We began with a 122-residue nanobody, a single antibody domain, set against the flagellar protein FliT from Methylobacter, or possibly one domain of it. Nothing was measured in a lab: every structure was computed, and every effect on binding was a prediction.

The target sequence: MSLSIQQNKLAEIIDFTDKMLGYANAGDWESVDALQRIRDGVITDLFSDSVIVEADFLAEQIRHILKVDKEIMALGWLYRNDLQEQLRKIQQGKSAVKAYSAL

The starting nanobody: QVQLVESGGGSVQPGESLRLSCQASGRISDFPVMAWYRQAPGKQRELVARILSNRPISYGDSAWGRFTISRDNTRNTVYLQMTSLNVEDTAVYYCNGVSADDPDPGDIEQYWGRGTQVTVSS

Modelled complex:
Amino acid sequence: MSLSIQQNKLAEIIDFTDKMLGYANAGDWESVDALQRIRDGVITDLFSDSVIVEADFLAEQIRHILKVDKEIMALGWLYRNDLQEQLRKIQQGKSAVKAYSAL
Amino acid sequence: QVQLVESGGGSVQPGESLRLSCQASGRISDFPVMAWYRQAPGKQRELVARILSNRPISYGDSAWGRFTISRDNTRNTVYLQMTSLNVEDTAVYYCNGVSADDPDPGDIEQYWGRGTQVTVSS
Repeated sequence: MSLSIQQNKLAEIIDFTDKMLGYANAGDWESVDALQRIRDGVITDLFSDSVIVEADFLAEQIRHILKVDKEIMALGWLYRNDLQEQLRKIQQGKSAVKAYSAL
Repeated sequence: QVQLVESGGGSVQPGESLRLSCQASGRISDFPVMAWYRQAPGKQRELVARILSNRPISYGDSAWGRFTISRDNTRNTVYLQMTSLNVEDTAVYYCNGVSADDPDPGDIEQYWGRGTQVTVSS
């Protein structure tokens, strides 16, 4: 794998990572999951051969990916927590309606 | 254990501006997500603005476009600049932070400030 091909794959990984964050912020978790699978494939392809990209540059890009992935994970946790709370409110409402209807 | 302390609240007239501050006892660079929430009397707590690592994120329509969130990692502070305030903005405003520690993906913690009162009245 040539240096220019490796640089292009690394740029694609960064682009997918940034797009995943945009979808996570918009609450579109289906798109986040889809892009993650595509990005994982490109990551696998890049590291299937000896990486000749300059080491300090590569390390900087990996730090960026990890930082953004932490942001996506935190947003995902907030999303799941909010869904669980909405489900509790729906069950409380159903329970109140059920009790009322039994009068 | 991180503490978040809000300040800058107070009473203002419609059309005026306020800047809220949230001072963290720990490093806010360890918080991938920080946010401001508010709770008006008789209403549920709602998101006002969310910020990631120096990338402001705004939610909402033209009413929410009046507020700007920012963070200063060197001062461990998150700000909410509020402009063109109206009576419906009267609420307690809460600072919120979400940490995510590596390598344990289940080690996500949420922190809340005690809140600062904003009152808009003629």

Residues are numbered sequentially along each chain, not by an antibody convention. The nanobody sat on a helical surface of FliT, touching it with all three binding loops. From CDR1, P32 rested against the target's K70, E71 and A74, and V33 against A74 and L75. From CDR2, L52 lay against the target's L21, E71 and L75, S53 hydrogen-bonded to E71, and I57 touched N25. From CDR3, V98 met the target's A74 and L78, D102 met K70, and I108 and Q110 leaned on W77. The framework's Q44 added a hydrogen bond to the target's K89.

A script chose the mutations, and each round was built on the best design so far, which I'll call the incumbent.

## Round 1: N54S

With N54S on the binder, predicted binding went up from the starting design. The asparagine, in CDR2, had made no lasting contact. The serine hydrogen-bonded to the target's E71 through both backbone and side chain. A short hydroxyl side chain is a natural partner for a carboxylate, and that probably explained the gain. Elsewhere, the binder's P105 reached the target's M73, while L52 let go of E71 and I57 stopped resting on N25. We carried N54S forward.

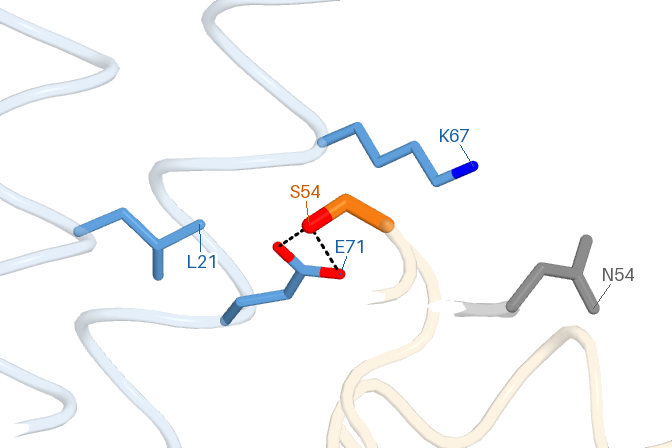
N54S near the target's L21, K67 and E71, with the old binder laid onto the new pose, the old side chain in gray, the new one in orange and target residues in blue. In every panel, a dashed line is a polar contact in that particular model; a bond that most other predictions lack is treated as absent in the text.

## Round 2: S53G

Next door, S53G was expected to weaken binding sharply. The serine had held the target's E71 with its backbone and its hydroxyl. With glycine, no reliable pose emerged, so we had no new contacts to read. Glycine removes the side chain and frees the backbone, and it may have loosened the turn facing E71. The incumbent stayed.

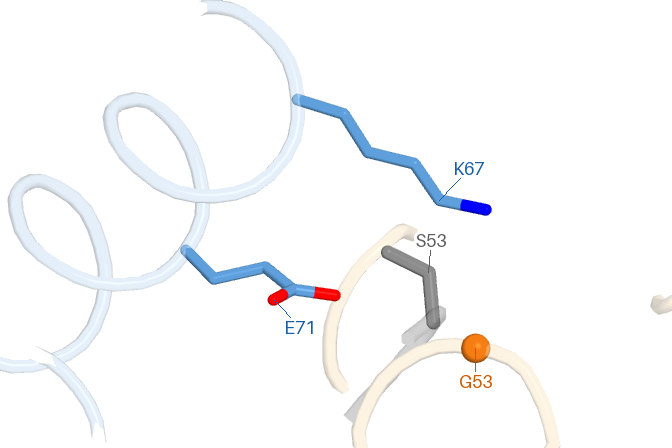
S53G near the target's K67 and E71, with the variant laid onto the earlier design's pose.

## Round 3: L52Y

For L52Y, the predicted direction of binding was downward. The leucine, also in CDR2, had nestled against the target's L21 and L75, a good match of aliphatic side chains. The tyrosine variant could not be placed with confidence. My inference is that a rigid ring with a polar tip fitted that hydrophobic spot poorly. We kept the leucine.

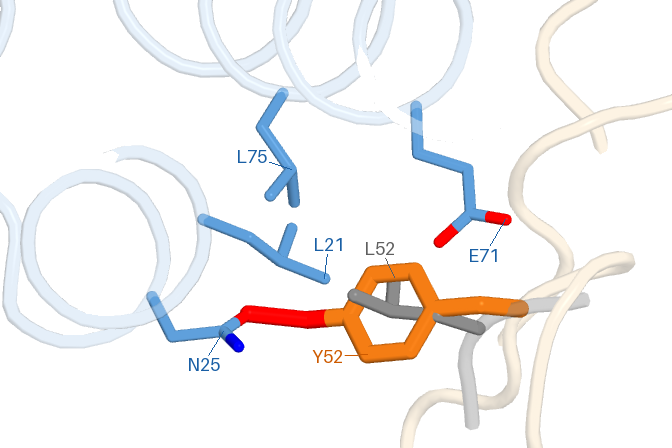
L52Y beside the target's L21, N25, E71 and L75.

## Round 4: S58K, P105L and Q110E

Computed against the incumbent, S58K, P105L and Q110E together came out positive for binding. In CDR2, position 58 only grazed the target's N25, whether serine or lysine. In CDR3, L105 gave up the proline's contact with the target's M73, which the binder's P103 picked up, and E110 lay on W77 as the glutamine had. The salt bridge to the target's K70 passed from the binder's D102 to its D30.

The contacts mostly changed hands, and we could not credit any single mutation. All three entered the incumbent.

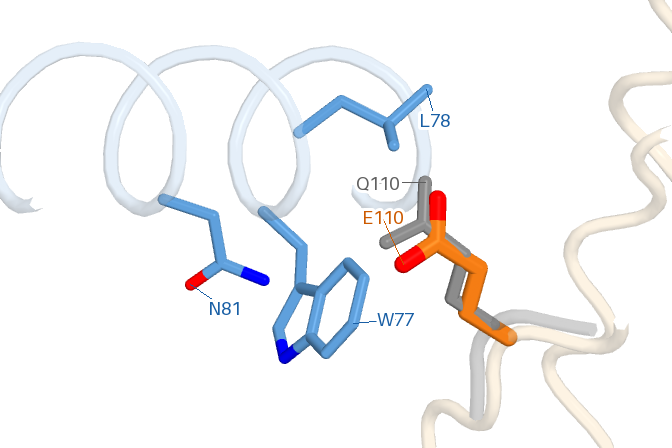
Q110E beside the target's W77, L78 and N81.

## Round 5: P32A, P103G and E110Q

The variant with P32A, P103G and E110Q showed a loss in predicted affinity. In CDR1, P32 had covered the target's K70, E71 and A74, but alanine reached only E71. In CDR3, P103 had rested on the target's K70 and M73, and glycine held neither. Q110 stayed on W77. The binder also lost D30's salt bridge to K70 and V33's contact with L75.

Prolines offer both nonpolar surface and stiffness, so removing them could have cost either, though this round could not separate the mutations. None was kept.

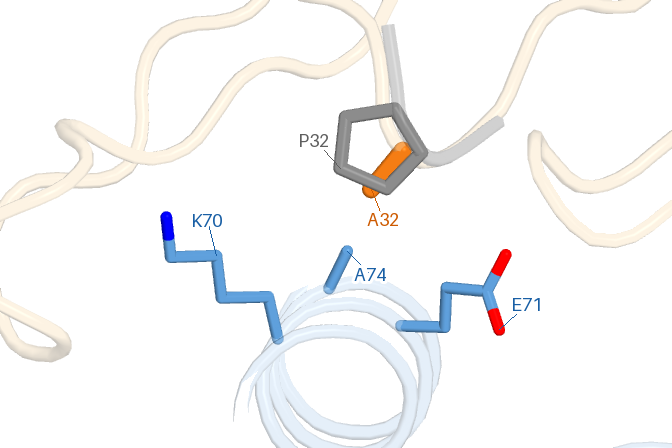
P32A beside the target's K70, E71 and A74.

## Round 6: P56G

With P56G on the binder, modelled binding was essentially flat. This CDR2 proline had only skimmed the target's L21 and N25, and the glycine still skimmed N25. At the rim of the interface there was apparently little to lose, even with a large change in backbone freedom. The incumbent kept its proline.

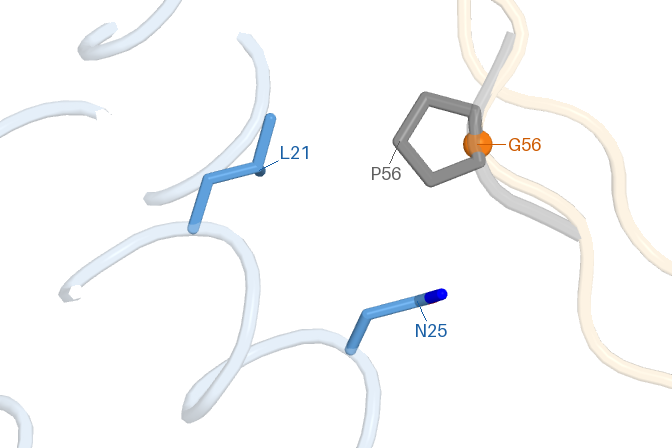
P56G near the target's L21 and N25.

## Round 7: R55G

R55G was expected to improve binding. Neither arginine nor glycine at this CDR2 position held a stable contact with the target. Elsewhere, the binder actually lost D30's salt bridge to the target's K70 and a backbone hydrogen bond from I57 to N25. So the contacts did not explain the gain. Glycine may have eased the turn just after S53 and S54, but that is conjecture. R55G joined the incumbent.

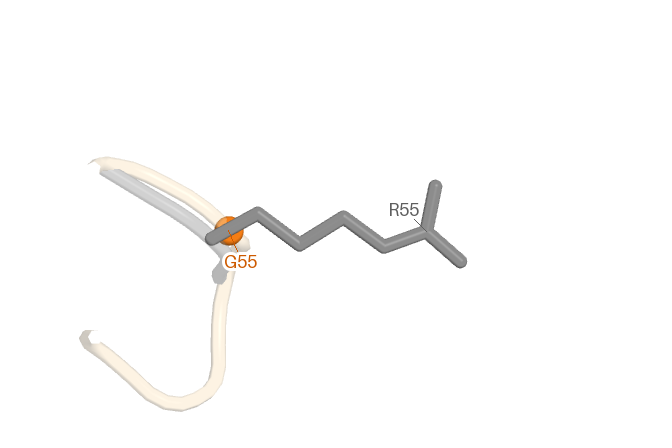
R55G, with no target residue close enough to be drawn.

## Round 8: V33F

For V33F, predicted binding headed steeply downward. The valine, in CDR1, had sat against the target's L75 and L78. Phenylalanine touched those and A74 as well, but the binder's V98 came off L78 and its P103 came off K70. The likely reading is that the ring was too large for this central position and pushed CDR3 out of place. A residue can touch more of the target while the interface as a whole suffers. We kept the valine.

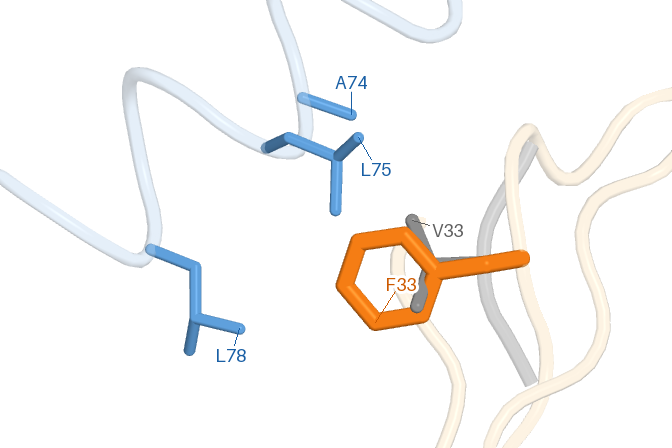
V33F beside the target's A74, L75 and L78.

## Round 9: R50E

Computed against the incumbent, R50E was strongly negative for binding. In the incumbent, this CDR2 arginine hydrogen-bonded to the backbone and side chain of the target's N25 while lying against L75. Glutamate lost the hydrogen bonds and hardly reached L75.

Arginine is long, with a nonpolar stem and a tip that donates hydrogen bonds. Glutamate is shorter and its carboxylate only accepts them, which probably left it unable to do either job. R50 stayed.

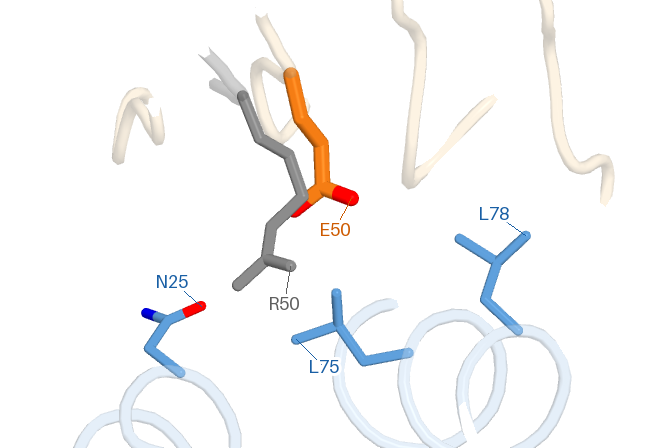
R50E beside the target's N25, L75 and L78.

## Round 10: E110F

The E110F variant showed a large loss in predicted affinity. The glutamate, in CDR3, had leaned on the target's W77. Phenylalanine kept that contact and added L78, which might sound attractive, so the contacts did not account for the drop. Both glutamine and glutamate had been accommodated here, suggesting that the position suited a flexible, polar side chain better than a bulky ring. The incumbent was unchanged.

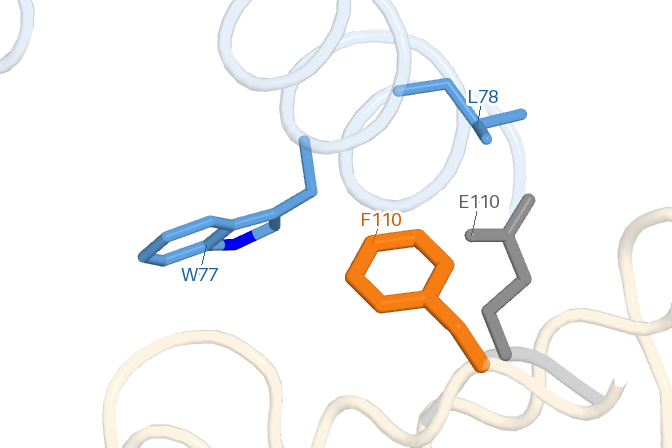
E110F beside the target's W77 and L78.

## Round 11: I57T, G106T and E109S

With I57T, G106T and E109S on the binder, predicted binding stayed about level. In CDR2, I57 had only brushed the target's N25, and threonine made a backbone hydrogen bond to it. Positions 106 and 109, in CDR3, had no persistent contact before or after. The binder's L105 settled on the target's K70, while P103 left K70 and M73. These shifts may have cancelled, or may each have mattered little. We carried none of the three forward.

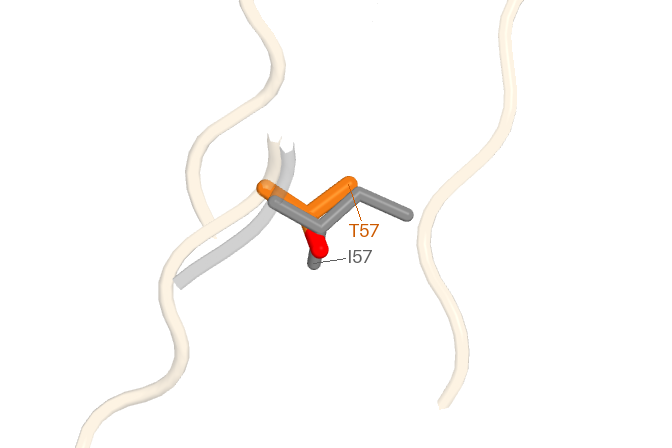
I57T, with no target residue close enough to be drawn.

## Round 12: P32A

P32A, this time alone, was expected to leave binding much as it was. Alanine again gave up the target's K70 and A74 and kept E71. Meanwhile, hydrogen bonds appeared from the binder's Q44 to the target's K89, and from the I57 backbone to N25.

This suggested that the loss in round 5 owed more to P103G, E110Q or the combination, although the incumbent had acquired R55G since then. With no clear gain, P32 remained.

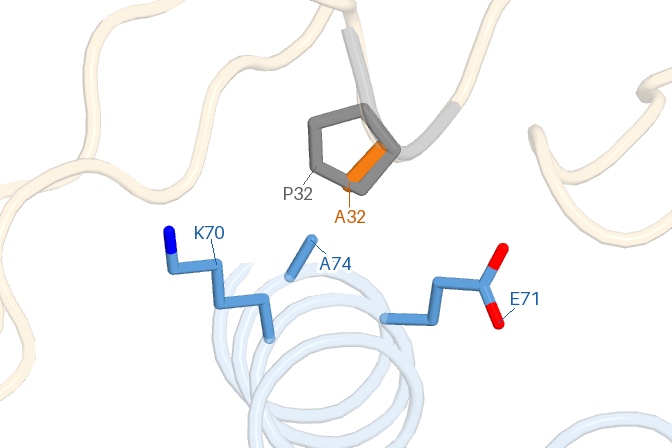
P32A beside the target's K70, E71 and A74.

## Round 13: S53D

For S53D, predicted binding moved in neither direction to any clear degree. Aspartate kept the serine's backbone hydrogen bond to the target's E71 but lost the side-chain one, and brought a negative charge close to that glutamate. In return, it lay against the target's K67 and formed a salt bridge with it. Attraction and repulsion plausibly balanced.

Set beside round 2, this suggested that position 53 could do without its hydroxyl, provided a small polar side chain remained and the backbone still met E71. We kept the serine.

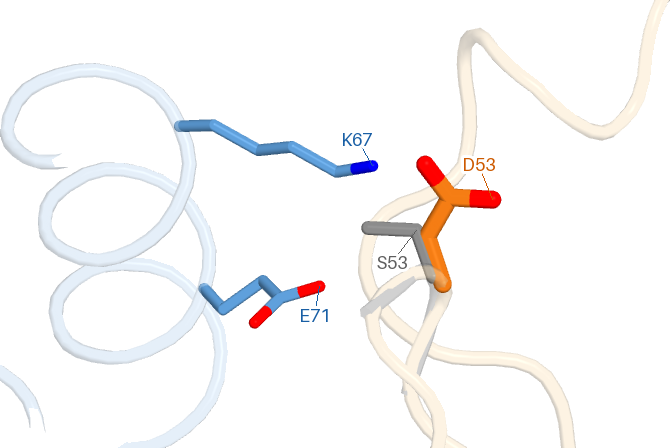
S53D beside the target's K67 and E71.

## Round 14: S54A

Computed against the incumbent, S54A came out heavily negative for binding. Alanine kept the backbone hydrogen bond to the target's E71 but had no hydroxyl to offer it. The neighboring S53 also lost its backbone bond to E71, and a new bond from the binder's Q44 to the target's K89 evidently did not compensate.

Together with round 1, this argued that smallness was not enough at position 54. The hydroxyl seemed to secure the loop's whole grip on E71. S54 stayed.

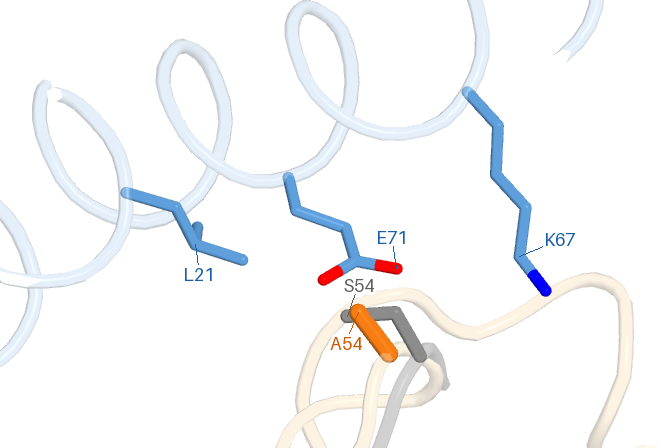
S54A near the target's L21, K67 and E71.

## Round 15: L52M, S54T and D104N

The variant carrying L52M, S54T and D104N lost predicted affinity. Methionine kept the leucine's contacts with the target's L21 and L75 and added E71. Threonine preserved the serine's hydrogen bonds to E71 while pressing against K67 and E71. Position 104, in CDR3, only grazed the target's M73 either way. Elsewhere, the binder's V33 slipped off L78.

Slightly larger side chains in CDR2 may have crowded the fit, but we could not assign the loss to one mutation. All three were set aside.

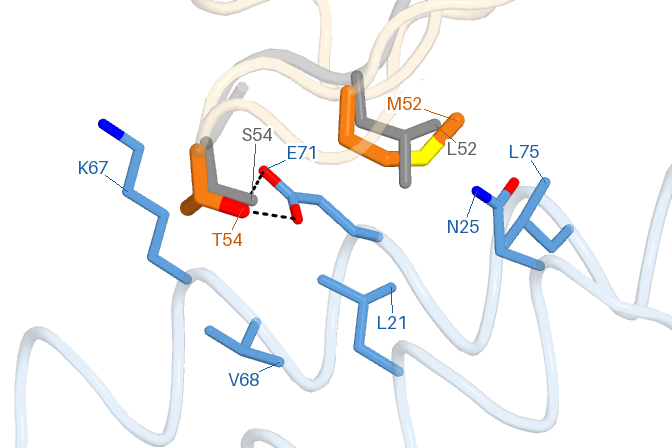
S54T and L52M among the target's L21, N25, K67, V68, E71 and L75.

## Round 16: I108L

With I108L on the binder, modelled binding held roughly steady. The isoleucine, in CDR3, had rested on the target's W77, and leucine touched both W77 and A74. The binder's V98 also reached W77, and the I57 backbone bonded to N25. The added contacts brought no clear benefit, and either aliphatic shape seemed to serve against the tryptophan. The incumbent stood.

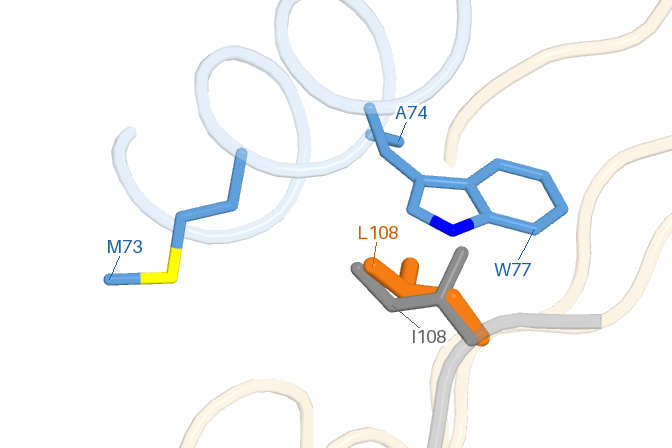
I108L beside the target's M73, A74 and W77.

## The final design and its target

The best design was the one from round 7, carrying N54S, R55G, S58K, P105L and Q110E. Its predicted binding was far better than the start's, with moderate confidence in the modelled interface.

The final sequence: QVQLVESGGGSVQPGESLRLSCQASGRISDFPVMAWYRQAPGKQRELVARILSSGPIKYGDSAWGRFTISRDNTRNTVYLQMTSLNVEDTAVYYCNGVSADDPDLGDIEEYWGRGTQVTVSS

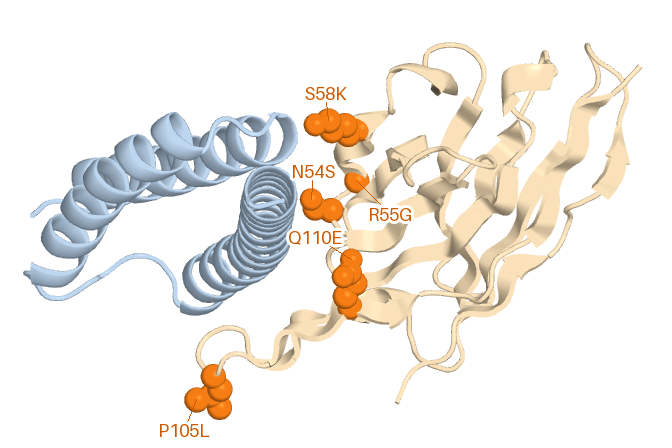
The whole final complex, with the target in pale blue, the binder in pale orange and the side chains that differ from the start as orange spheres.

So what did FliT want from a binder? The predictions favored a polar grip on the target's E71, made by the binder's serines at 53 and 54, with the hydroxyl at 54 especially important. They favored a long hydrogen-bond donor, R50, reaching the target's N25. Over the target's L21, L75 and L78, they favored modest aliphatic side chains, supplied by L52, V33 and V98. Against the target's W77, isoleucine or leucine served at 108, alongside a flexible polar residue at 110. The binder's P32 and P103 covered the stretch around the target's K70, though alanine was tolerated at 32.

The predictions argued against aromatic rings at 33, 52 and 110, glutamate at 50, glycine at 53 and alanine at 54. They favored protecting the hydrogen bonds to E71 and N25 and keeping the packing around them compact.